# Editing a nanobody against ribosomal protein bS6

The starting design was a nanobody modelled with its CDR3 loop lying across the β-strands of its target, small ribosomal subunit protein bS6 from Chloroflexota. Every structure and binding outcome described here was computed rather than measured.

Target: MVAQRVRDYEMVIILSPEATEDELTGILDRVDGWITERGGEIKERDIWGLKRFAYPIKKFMEGNYSLTTFKIDVGMAQDLDRYLKSSEDILRALVVKL

Starting design: QVQLQESGGGSVQPGGSLTLSCAASGYSLSKYSMGWFRQAPGKENEGVAAIDGRSGSTTYADSVKGRFTISRDNAKDTVYLRMNSLKPEDTAIYYCASLFMSGIDDFLILYWGQGTQVTVSS

Folding the sequences together gives this model.
Amino acid sequence: MVAQRVRDYEMVIILSPEATEDELTGILDRVDGWITERGGEIKERDIWGLKRFAYPIKKFMEGNYSLTTFKIDVGMAQDLDRYLKSSEDILRALVVKL
Amino acid sequence: QVQLQESGGGSVQPGGSLTLSCAASGYSLSKYSMGWFRQAPGKENEGVAAIDGRSGSTTYADSVKGRFTISRDNAKDTVYLRMNSLKPEDTAIYYCASLFMSGIDDFLILYWGQGTQVTVSS
């Protein structure tokens, strides 16, 4: 059995400014679930709310930001990045290892 | 809360030099990358320089490479932009920003300062 290389990560997710509060929570919960289903642990979710962009993203000038701090295996973090980029309901996401 | 305060702007003749400072307070910014952006009248924001919070690696826009230097003093939580060989095209409001950064072209701006004006005129 190979020991997993679990590391701490931060993730910023930017969601549509047009999404309702329930829609925002649902999307964030889905992403958290993706992480926990793969042995990860959500440490903290910080909702920053609506923020203006420096540049347009998919023709929006603003979006709903959230920061999630979590732990997951190094290999799964790469899969998470791919999962986030393929999600049509996420405007932008970025995962950074701490 | 994170607060960023720029200073050091002003007027200078072409060929002159200025050094901008950005004092950070609040959440520890030694963990975040920092960058400088500028906006000239009637133009879009342009990234100028960035320094990675953990590695200290620096990146620059092609338009300023070799003329501008970004640096960081972790003891003072201050980021600097030394600007040499200034041109009229460098005239802009310069903003300090904290960045959530994965690579040179893969970043998000988390917080902005109020900006400091740099004017280069003959």
């Amino acid at each position: 059995m190979v020991a997993q290389r679990v590391r701490d990560y931060e993730m910023v997710i930017i969601l549509s400014p047009e999404a309702t509060e329930d829609e925002l929570t649902g999307i964030l919960d889905r992403v958290d679930g993706w992480i926990t289903e793969r042995g990860g642990e959500i440490k903290e979710r910080d909702i920053w709310g609506l923020k203006r962009f420096a540049y347009p993203i998919k023709k929006f000038m603003e979006g709903n930001y959230s920061l999630t701090t979590f732990k997951i295996d190094v290999g799964m973090a790469q899969d998470l990045d791919r999962y986030l980029k393929s999600s049509e309901d996420i405007l932008r996401a970025l995962v950074v290892k701490l | 809360q994170v607060q960023l305060q720029e200073s050091g702007g002003g007027s200078v003749q072409p060929g002159g030099s200025l050094t901008l400072s950005c004092a950070a307070s609040g959440y520890s910014l030694s963990k975040y990358s920092m960058g400088w952006f500028r906006q000239a009248p009637g133009k879009e924001n342009e990234g100028v320089a960035a320094i990675d919070g953990r590695s200290g690696s620096t990146t620059y826009a092609d338009s300023v490479k070799g003329r501008f230097t970004i640096s960081r003093d972790n003891a003072k939580d201050t980021v600097y932009l030394r600007m040499n060989s200034l041109k009229p095209e460098d005239t802009a409001i310069y903003y300090c920003a904290s960045l959530f950064m994965s690579g040179i072209d893969d970043f998000l701006i988390l917080y902005w300062g109020q900006g400091t004006q740099v004017t280069v005129s003959s």

With each chain numbered sequentially, binder F100 lay against target E10, M11, V12, L94 and V96, and binder L108 against target V12, I14, R92 and L94. Target R92 also formed a salt bridge with binder D106 and a hydrogen bond with the backbone of binder F107. Binder L110, W112 and N45 touched target W48, A54 and Y55, respectively.

## Round 1: R54->G + F100->W + L110->F

This variant was inferior to the starting design by the score. It could not be placed reliably on the target. Larger rings may have crowded the site of binder F100 beside target V12 and L94, or that of binder L110 beside target W48.

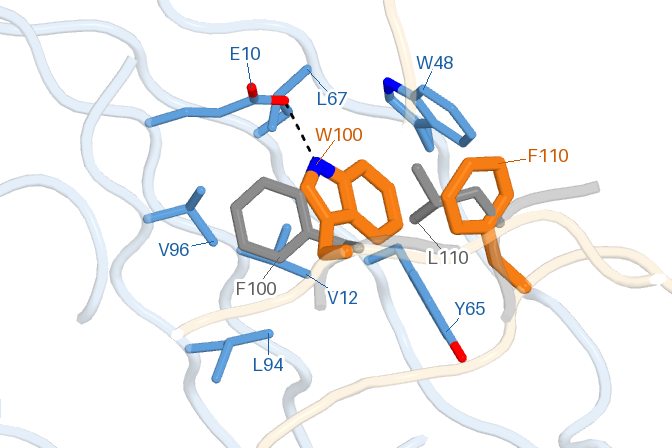
F100->W + L110->F near target V12, W48 and L94, with old side chains gray, new ones orange and target residues blue. Dashes in these pictures mark polar contacts in a single prediction; a bond that most other predictions lack is treated as absent in the text.

## Round 2: Y32->I + S102->I + L108->Y

By the score, these edits were also inferior to the start. No dependable pose emerged. Binder S102 and L108 had both rested on target L94, so enlarging them together plausibly overfilled that space.

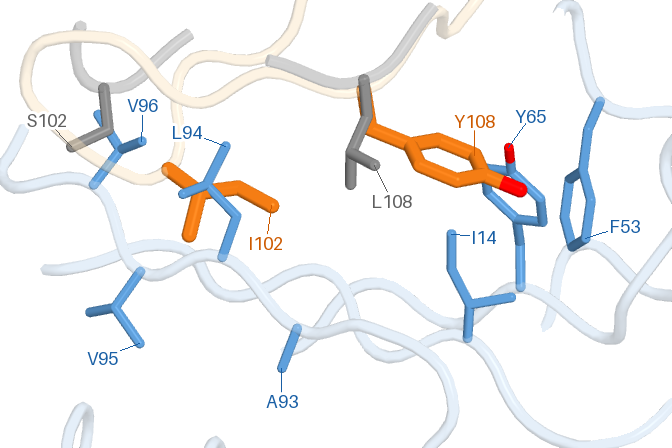
L108->Y + S102->I laid onto the earlier pose, near target I14, Y65 and L94.

## Round 3: Y32->L + R54->P + F100->H

The starting design remained superior by the score. The variant's placement was uncertain. Binder Y32 and R54 had only grazed the target, making polar histidine at the well-packed position 100 the likelier cause, although proline could have distorted CDR2.

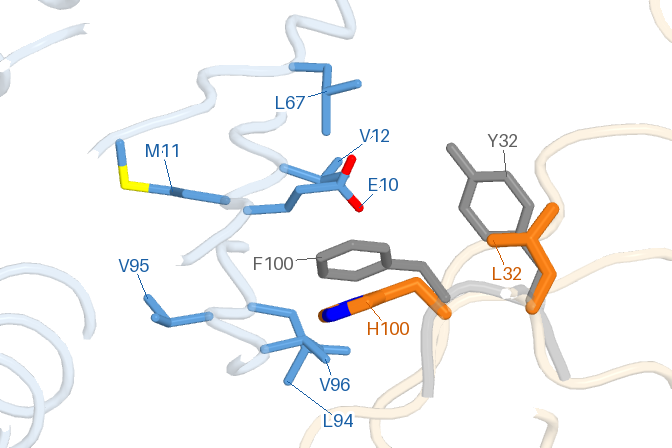
F100->H + Y32->L laid onto the earlier pose, near target E10, V12 and L67.

## Round 4: L29->I + F107->Y + L110->I

This combination was far superior by the score and became the working design. Binder Y107 kept the backbone bond to target R92, binder I110 stayed on target W48, and binder I29 made no lasting contact. Elsewhere, binder F100 reached target L67 and binder Y111 gained a hydrogen bond to target K51, while binder S102 loosened from target L94. CDR3 may have settled more favorably, but no single edit could be credited.

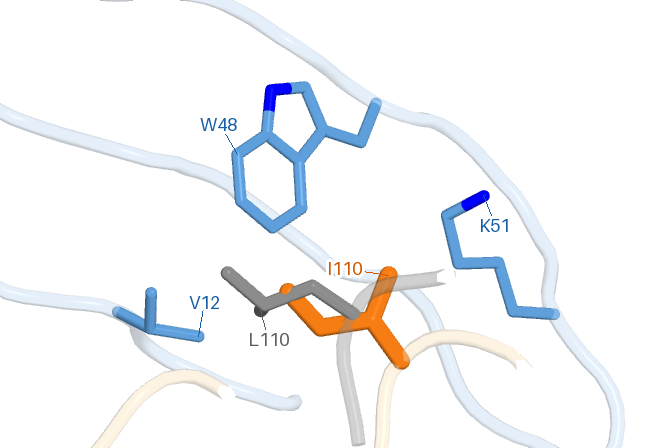
L110->I near target V12, W48 and K51.

## Round 5: S102->T + I110->K + Y111->H

The result was inferior to the working design by the score. Binder K110 and H111 both lay against target W48, but the hydrogen bond to target K51 disappeared, perhaps partly because a second positive charge sat nearby. The pose shifted: binder W112 gained a hydrogen bond to the backbone of target R52, whereas binder F100 left target E10 and M11.

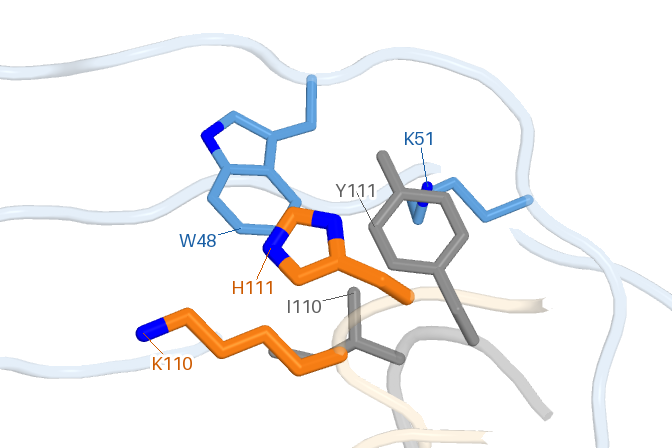
I110->K + Y111->H near target W48 and K51.

## Round 6: D52->Y + G103->N + L108->I

These edits proved far superior by the score and were all carried forward. Binder I108 touched target V12, I14, R92 and L94, just as leucine had, and binder Y52 and N103 had no persistent partner. The contacts therefore did not explain the gain, though isoleucine's branch near the backbone might suit this surface.

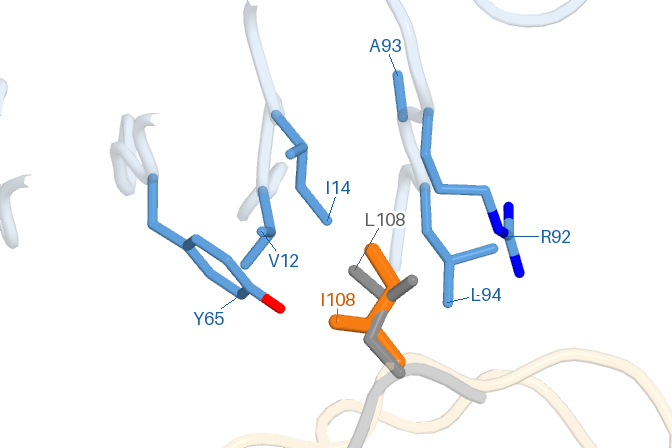
L108->I near target V12, I14, R92 and L94.

## Round 7: S102->Y + Y107->K + I108->L

Against the new working design, this variant was far inferior by the score. It lacked a credible pose. Tyrosine may have been too large where binder S102 met target L94, and lysine put a positive charge on the residue bonded to target R92.

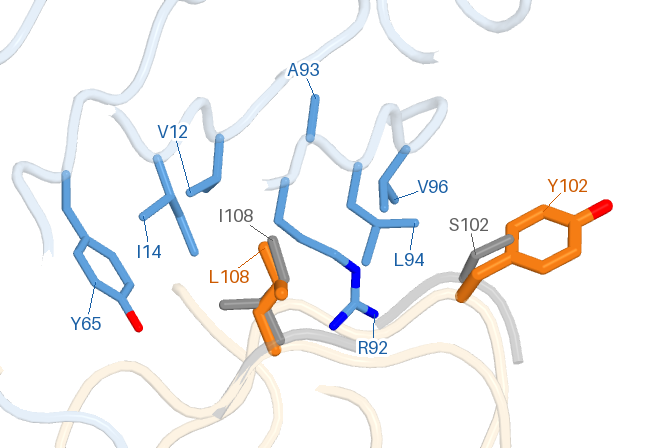
I108->L + S102->Y near target V12, I14 and L94.

## Round 8: F100->Y + D106->Y + Y107->L

By the score, the set was far inferior. Binder Y100 hydrogen-bonded to target E10 but gave up target M11 and L67. Binder Y106 traded the salt bridge for packing against target K85, R92 and L94 and a bond to the backbone of target A93. Binder L107 kept its backbone bond and reached target Y55. The additions apparently did not repay the lost packing and charge pairing.

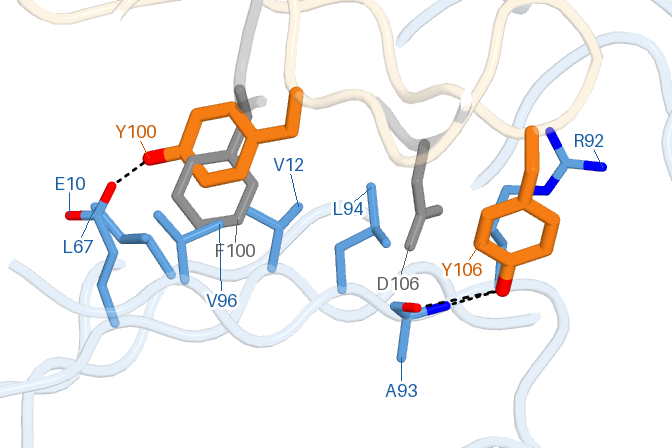
F100->Y + D106->Y near target E10, R92, A93 and L94.

## Round 9: Y107->N + I108->L + I110->M

The working design was far superior to this variant by the score. No reliable complex was predicted. Binder I108 had covered target V12 and I14, and binder I110 target W48 and Y65. Their replacements were still hydrophobic, suggesting that shape mattered, or that losing the ring at binder position 107 was costly.

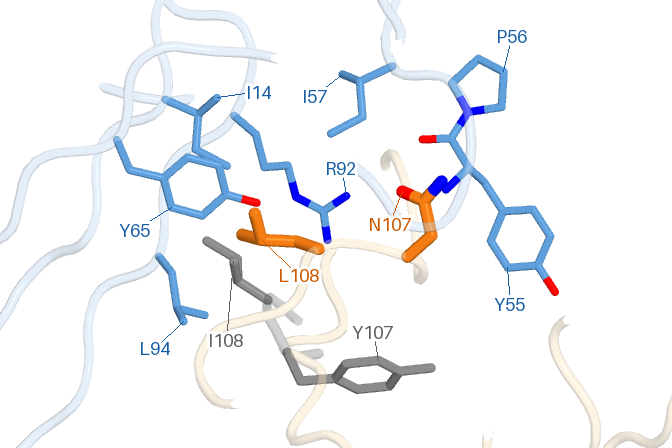
I108->L + Y107->N near target I14, Y55 and R92.

## Round 10: Y107->F + I109->A + I110->L

These edits came out far inferior by the score. Binder A109 lost isoleucine's packing against target Y55, and binder L110 kept target W48 but not Y65. The nanobody shifted, its W112 moving from target A54 to I57, possibly because less hydrophobic bulk held the loop in place.

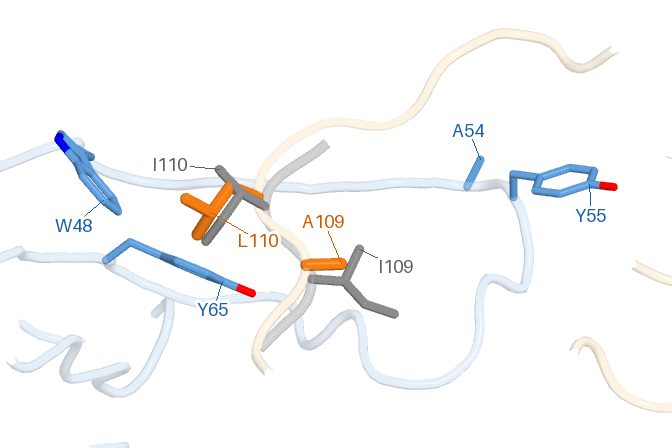
I110->L + I109->A near target W48, Y55 and Y65.

## Round 11: F100->Y + S102->R + D106->S + I109->F

This variant, too, was far inferior by the score. Its position on the target was unresolved. Serine removed the charge paired with target R92, while three larger side chains may have crowded target L94 and Y55.

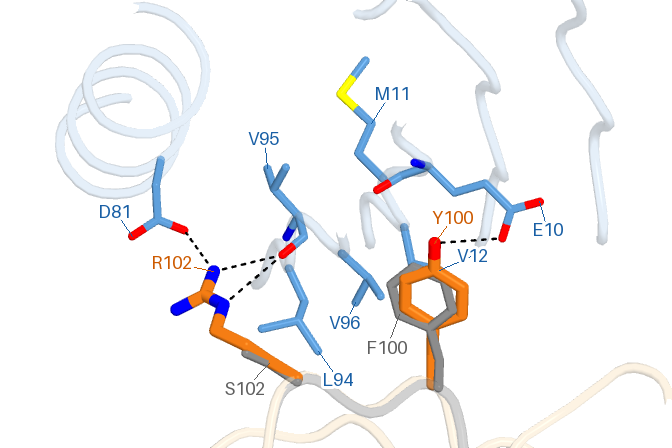
F100->Y + S102->R near target E10, L94 and V96.

## Round 12: F100->E + D106->N + Y107->F

The score placed this combination as far inferior to the working design. Binder E100 brought a negative charge close to target E10 and onto a largely hydrophobic patch, both probably unfavorable. Binder N106 offered target R92 a hydrogen bond in place of the salt bridge, while binder F107 preserved the backbone bond.

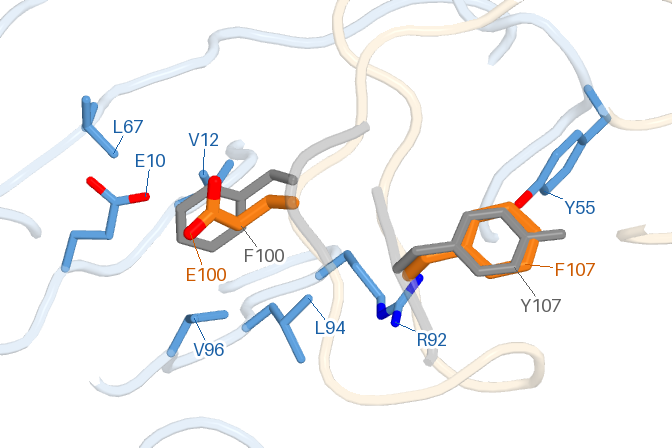
F100->E + Y107->F near target E10, V12 and R92.

## Round 13: D106->I + I108->Y + Y111->R

The outcome was far inferior by the score. No pose could be trusted. Possible causes were the lost charge pairing with target R92, an oversized ring near target V12 and I14, and repulsion between binder R111 and target K51.

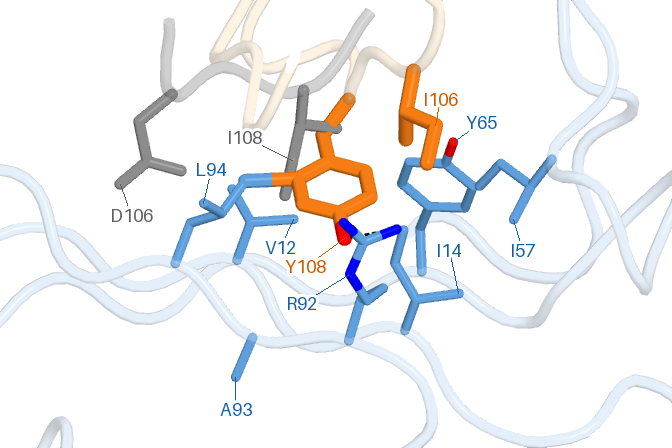
I108->Y + D106->I near target V12, I14 and R92.

## Round 14: G53->Y + I104->L + D105->R + I109->L

Superior by the score, this variant became the working design. Where glycine had made no stable contact, binder Y53 in CDR2 packed against target E10 and hydrogen-bonded to it. Binder L104 and R105 found no regular partner, and binder L109 left target Y55, only brushing target A54 and Y65. The CDR2 contact was a plausible source of the gain, although it was not tested alone.

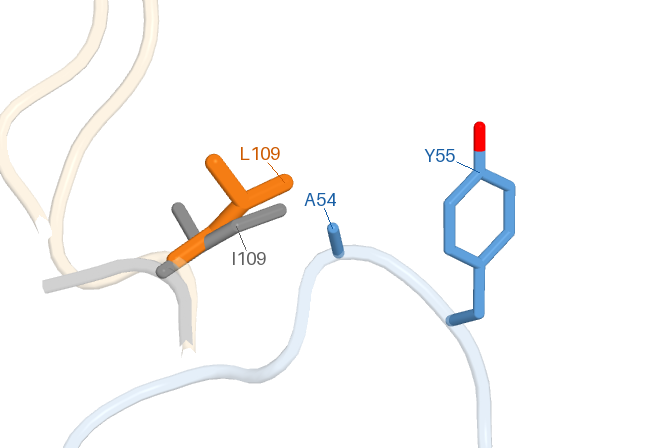
I109->L near target A54 and Y55.

## Round 15: R54->E + F100->W + I108->V

Relative to the updated working design, this set was far inferior by the score. Binder R54 had formed a salt bridge with target E10 and touched target L98; glutamate did neither, consistent with charge repulsion. Binder W100 lost target M11, L94 and V96, and the shorter binder V108 no longer reached target V12 and I14. Binder Y53 and Y111 lost their hydrogen bonds, and a new salt bridge from binder D106 to target K85 evidently did not compensate.

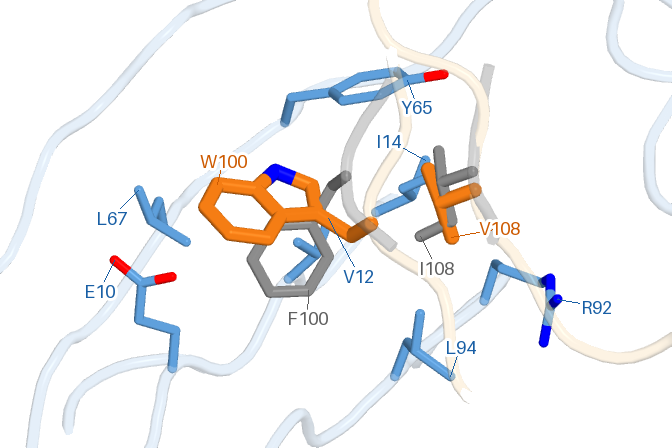
F100->W + I108->V near target E10, V12, I14 and L94.

## Round 16: Y52->D + Y107->F + I108->A

By the score, the variant was far inferior. It had no well-defined placement. Alanine was probably too small to cover target V12, I14 and L94, though the two reversions may have contributed.

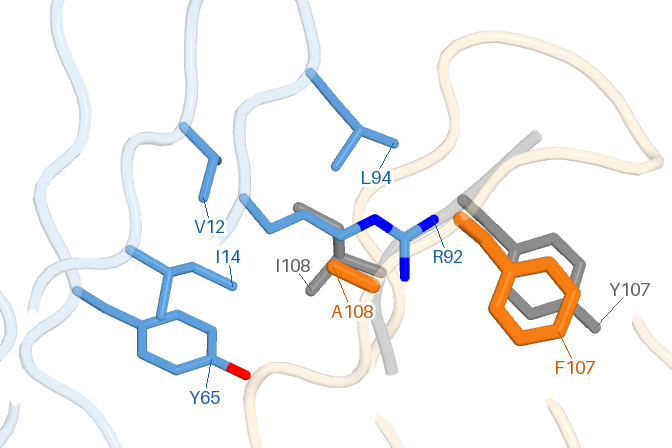
I108->A + Y107->F near target V12, I14 and R92.

## The final design and the target's preferences

The round 14 design was the best overall, far superior to the start by the score, with a confidently predicted interface. It carried L29->I + D52->Y + G53->Y + G103->N + I104->L + D105->R + F107->Y + L108->I + I109->L + L110->I.

Final design: QVQLQESGGGSVQPGGSLTLSCAASGYSISKYSMGWFRQAPGKENEGVAAIYYRSGSTTYADSVKGRFTISRDNAKDTVYLRMNSLKPEDTAIYYCASLFMSNLRDYILIYWGQGTQVTVSS

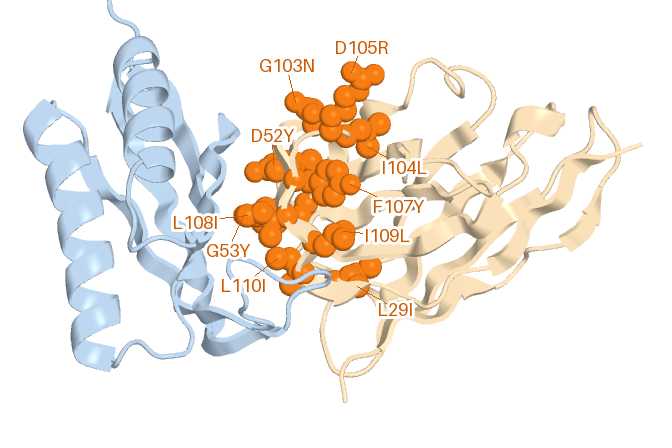
The final complex, with the target pale blue, the binder pale orange and side chains that differ from the start as orange spheres.

The predictions favored a closely fitted hydrophobic CDR3: phenylalanine at binder position 100 and isoleucine at 108 over target V12 and L94, and isoleucine at binder position 110 against target W48 and Y65. Around this core, they favored binder Y53 and R54 engaging target E10, the backbone of binder Y107 bonding to target R92, binder Y111 bonding to target K51, and binder W112 resting on target F53 and A54.

Because edits always came in groups, the binder changes to avoid were inferred from recurring patterns. The predictions disfavored variants that replaced F100, Y107 or I108, enlarged S102, or put like charges near target E10 or K51. They also disfavored every variant lacking binder D106, although its salt bridge was not among the final design's main contacts.